The starting design is a 112-residue nanobody that sits against a mostly helical face of its target, a SURP motif domain-containing protein.

Target sequence: MPSIDVIQTPIEDGKLTTEEVPTTKPSIGIIYPPPEVRNIVDKTASFVARNGPEFENRIRQNEVNNPKFNFLQPTDAYHGYYQHKVEEFKQGRGTL

Starting nanobody: EVQLVESGGGLVQAGGSLRLSCVASGIKDKDSIRAWYRQPPGNERDWVATIIGDFGTYADSVKGRFTVSRDNAKNTLYLQMNSLEPEDTATYYCWDFLNDIWGQGTLVTVSS

Co-folded model of the target and the binder:
Amino acid sequence: MPSIDVIQTPIEDGKLTTEEVPTTKPSIGIIYPPPEVRNIVDKTASFVARNGPEFENRIRQNEVNNPKFNFLQPTDAYHGYYQHKVEEFKQGRGTL
Amino acid sequence: EVQLVESGGGLVQAGGSLRLSCVASGIKDKDSIRAWYRQPPGNERDWVATIIGDFGTYADSVKGRFTVSRDNAKNTLYLQMNSLEPEDTATYYCWDFLNDIWGQGTLVTVSS
């Protein structure tokens, strides 16, 4: 179980209005990828945060047979981490 | 082992056109995601356009004037720049997403 097993999202300094409420527990579904995978995921998340969901769909379609982009599929172990990073970059809190 | 070499920059009058080329070597994936960035004098490097397969996406400042394309047989990325404005003056860089490799840049100067 993750160390941050909270049913409701924590409230940060009034900046956070909503948190993803998955069908399962928050944070428990986020699997931290190894550095090689993390680098590609973080770069993709930064671009998607900047360019929006149409850009994301194009990457998914173009790279459907590329294992390096498996994290774009909802069933991939790192998909939750990817989504979290996209949200972080949208809020200006992501780092590359 | 991966290299990107830009060319086609130069001096052009406002309203004119240029086509930049970026030849890639040592890249294993010819359909990789690639992008154009530019760095105006004294400023940060700004995103210009990205190509994914044959799909291009553009910064608002260049949309409708610039077109990114590729020729996979030549492993070459293009940026067609039309209706150039002095604000387009910059060094233009090609970038490969997966390898995180930049070219050396090609200077574009747009005069009034």

Numbering is sequential along each chain, not by antibody convention. The binder's CDR2 loop lies against target F55 and R58, CDR1 reaches target I59 and N62, and CDR3 covers target K43, F47 and F69. All structures and binding changes here are computed, not measured in the lab.

## Design 1: D100E

Problem: Binder D100 only grazes target K43. Gain, loss or no change from D100E?

Solution: A predicted loss. The longer glutamate rests against target K43 and forms a salt bridge, so the contacts don't explain the decline.

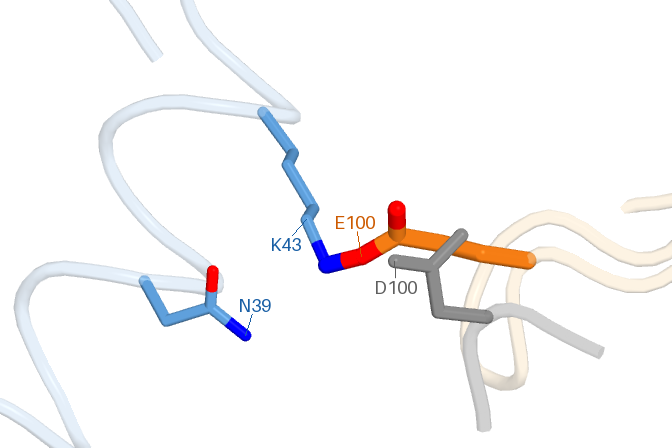
D100E beside target N39 and K43, with the old side chain gray, the new orange and target residues blue. These views use one predicted model apiece and draw its polar contacts as dashes; some don't hold up in repeat predictions, and the text doesn't count them.

## Design 2: F55Y and F97L

Problem: Binder F55 touches target R58, while binder F97 contacts target K43, T44, F47 and F69. Should we worry about F55Y with F97L?

Solution: Yes, binding is predicted to worsen. Tyrosine adds contact with target F55, but leucine loses target T44, F47 and a backbone hydrogen bond to K43. Those losses may outweigh contacts gained elsewhere.

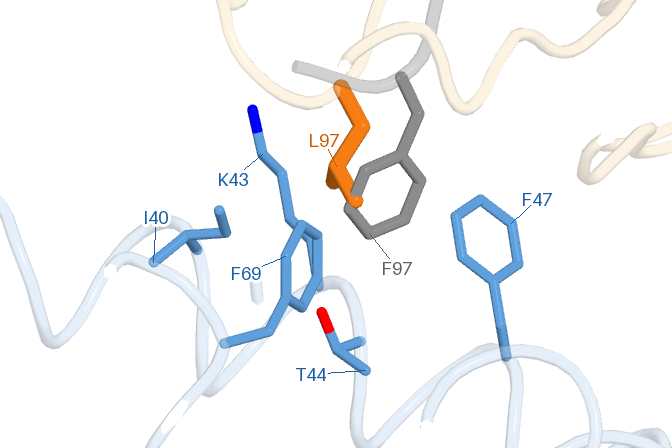
F97L among target I40, K43, T44, F47 and F69.

## Design 3: S32G and D100R

Problem: Binder S32 and D100 brush target E63 and K43, respectively. Do S32G and D100R compromise recognition?

Solution: Yes, predicted recognition falls sharply, with no reliable binding pose. Glycine may loosen CDR1, or arginine may repel target K43.

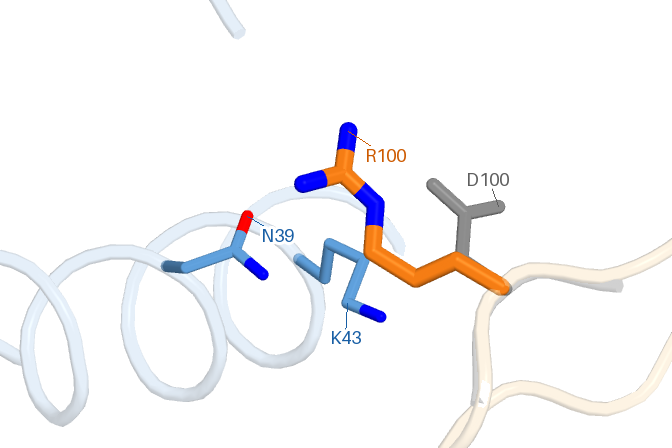
D100R laid onto the earlier pose, near target N39 and K43.

## Design 4: I52V

Problem: Binder I52, in CDR2, nestles against target F55, R58, I59 and N62. Is I52V tolerated without loss of affinity?

Solution: Yes, and predicted affinity even improves. Valine keeps those partners, binder T57 gains a hydrogen bond to target N51, and binder W95 reaches target K43. Trimming a methyl group may let the surfaces settle together. I52V carries forward.

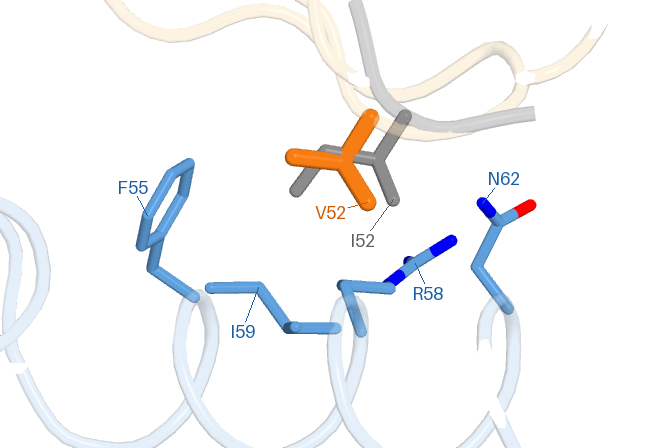
I52V against target F55, R58, I59 and N62.

## Design 5: T57V

Problem: Binder T57, in CDR2, touches target F55 and hydrogen-bonds to target N51. Is T57V better, worse or equivalent?

Solution: Predicted to be about equivalent, so threonine stays. Valine cannot make the hydrogen bond but touches both residues, suggesting that shape matters more here.

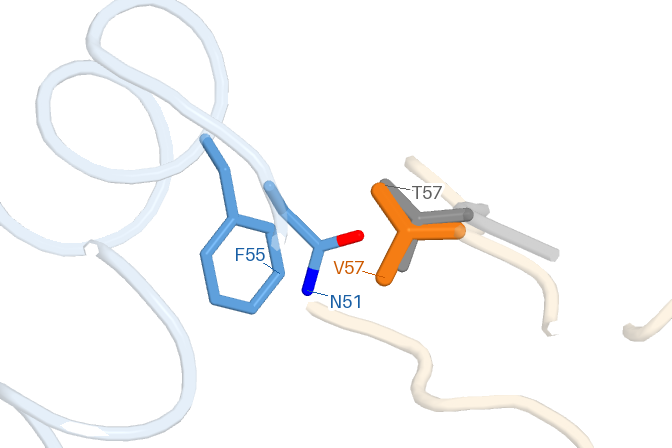
T57V beside target N51 and F55.

## Design 6: D31N

Problem: Binder D31, in CDR1, makes a backbone hydrogen bond to target N62. Does D31N make the association less stable?

Solution: No, computed stability is about the same. Asparagine adds another hydrogen bond to target N62, perhaps merely replacing one to water. Aspartate stays.

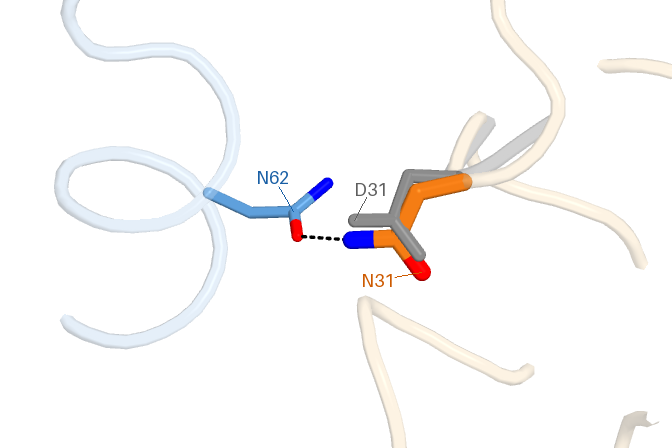
D31N next to target N62.

## Design 7: T50Y

Problem: Binder T50, in CDR2, leans on target F55. Gain, loss or no change from T50Y?

Solution: A large predicted loss. Tyrosine also reaches target F47 and N51, but binder T57 loses its hydrogen bond and binder F55 leaves target E54. The bulky ring probably displaces its neighbors.

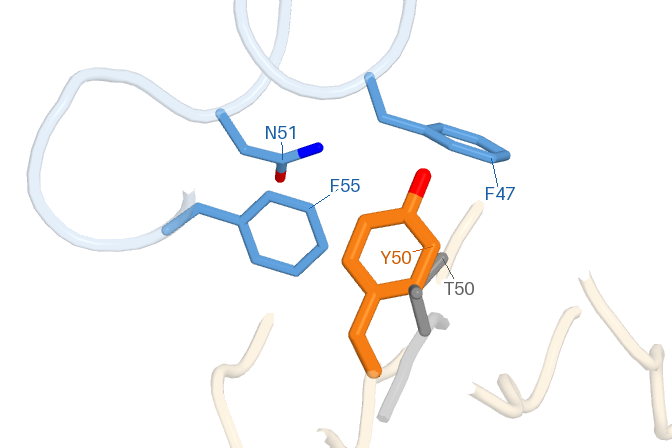
T50Y with target F47, N51 and F55.

## Design 8: I33S and F97P

Problem: Binder I33 touches target I59 and F69; binder F97 contacts target K43, T44 and F69. Might I33S with F97P wreck binding?

Solution: Yes, predicted binding is far worse, and the pose is uncertain. Both substitutions remove hydrophobic bulk, and proline may also distort CDR3.

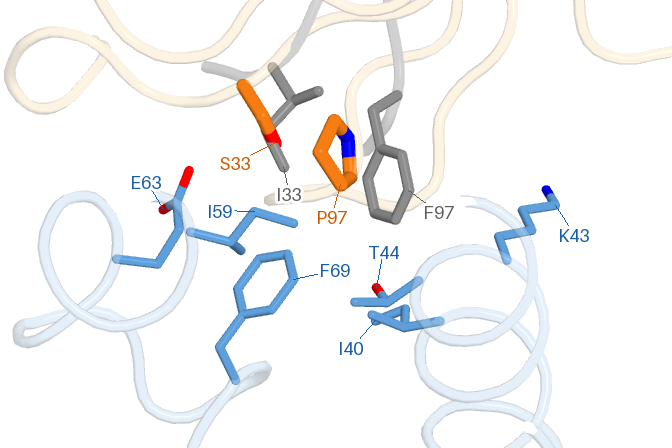
F97P and I33S with target I40, K43, T44, I59, E63 and F69.

## Design 9: D29H and F97L

Problem: Binder D29, in CDR1, sits near the like-charged target E63, while binder F97 meets target K43, T44 and F69. Do D29H and F97L compromise recognition?

Solution: No, modelled recognition is about unchanged, and neither is kept. Histidine hydrogen-bonds to target E63, and binder D100 gains a salt bridge to target K43. These may compensate for leucine, which touches target F47 and F69 but loses the backbone hydrogen bond.

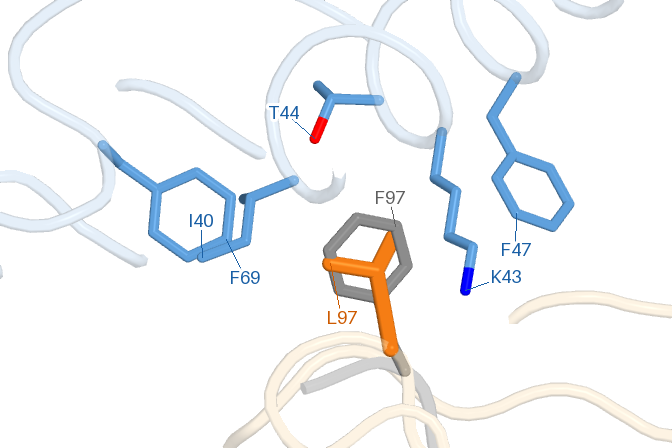
F97L near target I40, K43, T44, F47 and F69.

## Design 10: T57M

Problem: Binder T57 rests on target N51 and F55. Is T57M tolerated without loss of affinity?

Solution: No, predicted affinity drops steeply. Methionine loses target N51, and binder V52, F55 and F97 also lose interactions. Since valine is tolerated, the likely trouble is length rather than the missing hydroxyl.

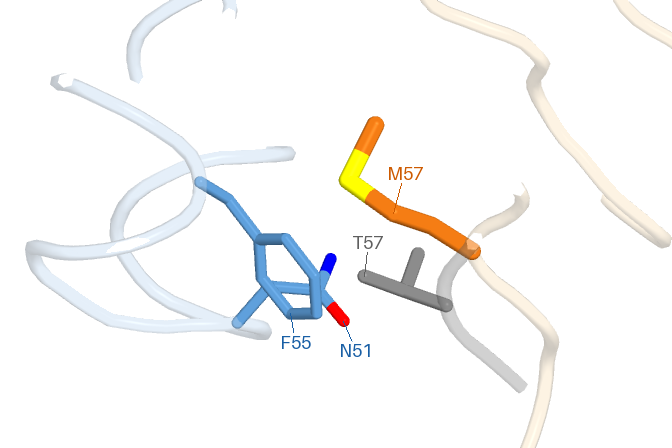
T57M beside target N51 and F55.

## Design 11: F55Y and T57V

Problem: Binder F55 lies against target E54, F55 and R58, and binder T57 against target N51 and F55. Is F55Y with T57V better, worse or equivalent?

Solution: A better predicted binder, and both substitutions carry forward. T57V alone is neutral, which points to tyrosine, at least alongside valine. Its hydroxyl may suit the charged surroundings, but the contacts don't show why: the partners are unchanged and threonine's hydrogen bond is gone.

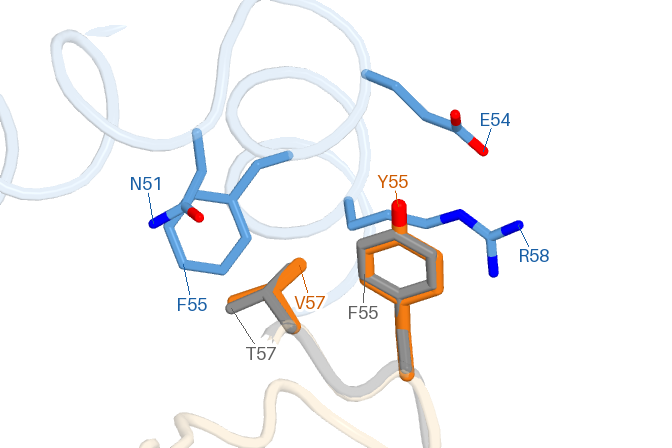
F55Y and T57V with target N51, E54, F55 and R58.

## Design 12: Y55L and L98Y

Problem: Binder Y55 covers target E54, F55 and R58; binder L98, in CDR3, touches target I40 and F69. Do Y55L and L98Y destabilize the association?

Solution: Yes, it is predicted to be much less stable, with no dependable pose. Losing a flat ring in CDR2 or crowding one into CDR3 could be responsible.

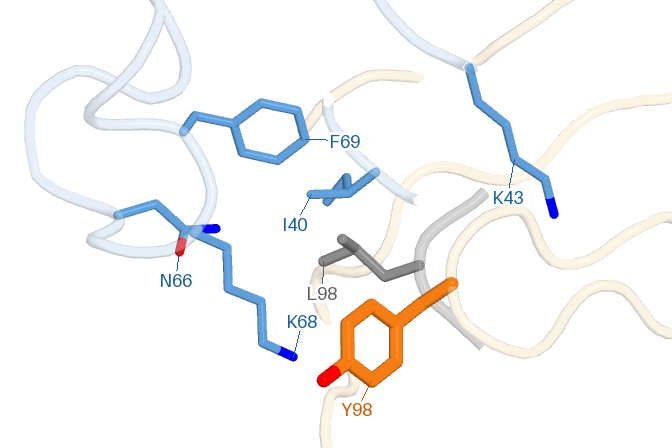
L98Y among target I40, K43, N66, K68 and F69.

## Design 13: T50W

Problem: Binder T50 still contacts target F55. Gain, loss or no change from T50W?

Solution: A predicted loss. Tryptophan reaches target F47, while binder F97 trades that residue for target I40 and binder Y55 leaves target E54. As with tyrosine, extra bulk seems to disturb existing packing.

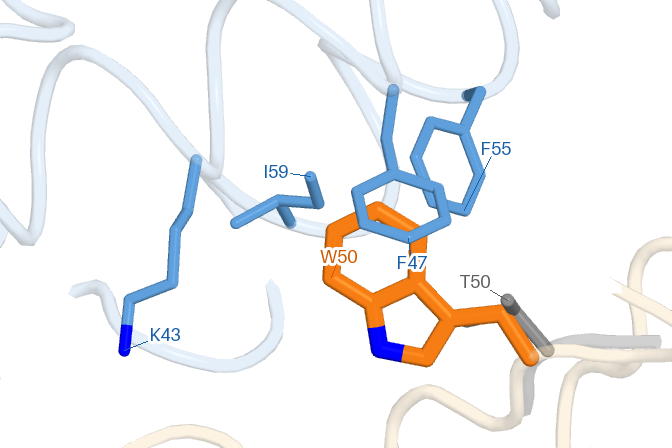
T50W with target K43, F47, F55 and I59.

## Design 14: G53R and F97D

Problem: Binder G53, in CDR2, skims target N62, and binder F97 contacts target K43, T44, F47 and F69. Should G53R with F97D worry us?

Solution: Yes, binding is predicted to be far weaker, and the nanobody cannot be placed reliably. Aspartate would put charge against a largely hydrophobic patch, and arginine may not fit where glycine does.

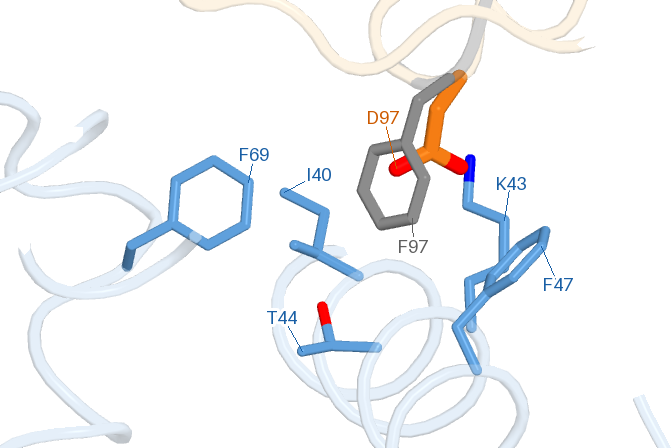
F97D laid onto the earlier pose, among target I40, K43, T44, F47 and F69.

## Design 15: D31N and R34K

Problem: In CDR1, binder D31 has its backbone hydrogen bond to target N62, while binder R34 has no lasting target contact. Do D31N and R34K compromise recognition?

Solution: No, predicted recognition improves, making this the best design so far. Asparagine again adds a hydrogen bond to target N62, and lysine finds no steady partner. D31N alone is neutral in an earlier background, so lysine may help indirectly, but the credit cannot be separated.

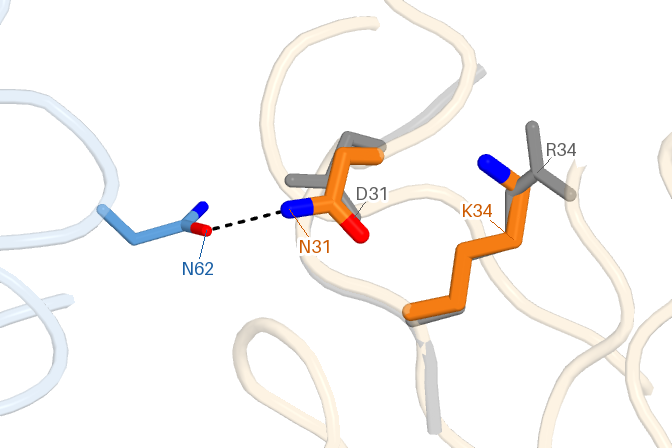
D31N and R34K with target N62.

## Design 16: F97L

Problem: Binder F97 still spans target K43, T44, F47 and F69. Is F97L alone tolerated without loss of affinity?

Solution: No, predicted affinity falls. Leucine keeps only target K43 and F69 and loses the backbone hydrogen bond, while binder Y55 and L98 also shed contacts. The aromatic ring apparently fills this patch better.

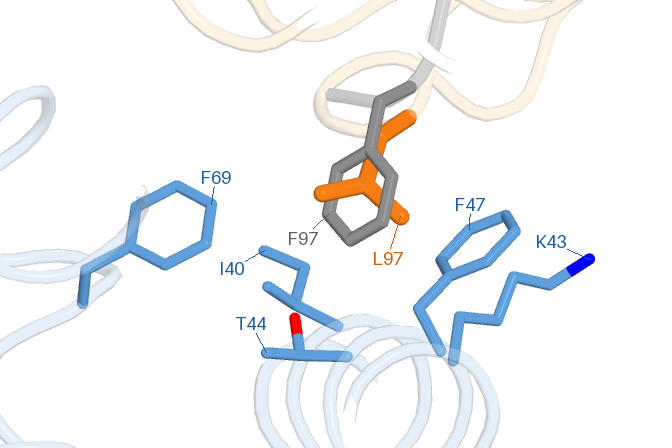
F97L against target I40, K43, T44, F47 and F69.

## What the target wants

The best design overall carries D31N, R34K, I52V, F55Y and T57V. It has a confidently modelled interface and is predicted to bind far better than the start.

Final sequence: EVQLVESGGGLVQAGGSLRLSCVASGIKDKNSIKAWYRQPPGNERDWVATIVGDYGVYADSVKGRFTVSRDNAKNTLYLQMNSLEPEDTATYYCWDFLNDIWGQGTLVTVSS

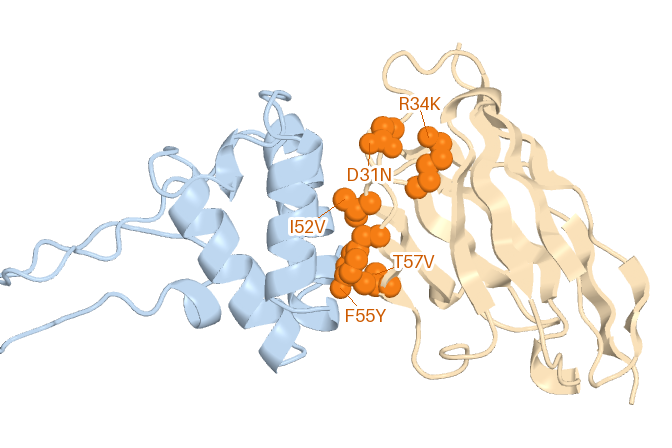
The final complex, with the target pale blue, the binder pale orange and substituted side chains as orange spheres.

The predictions favor close packing on two patches. Around target F47 and F69, they favor phenylalanine at binder position 97, supported by binder I33, W47, W95 and L98. Around target F55, they favor compact side chains at binder positions 50, 52 and 57, with tyrosine at 55. In CDR1, they favor binder N31, which hydrogen-bonds to target N62, together with binder K34.

They disfavor large rings at binder position 50, methionine at 57, glutamate at 100 and giving up the ring at 97. An added hydrogen bond or salt bridge does not guarantee better predicted binding, and a larger side chain can cost its neighbors their contacts.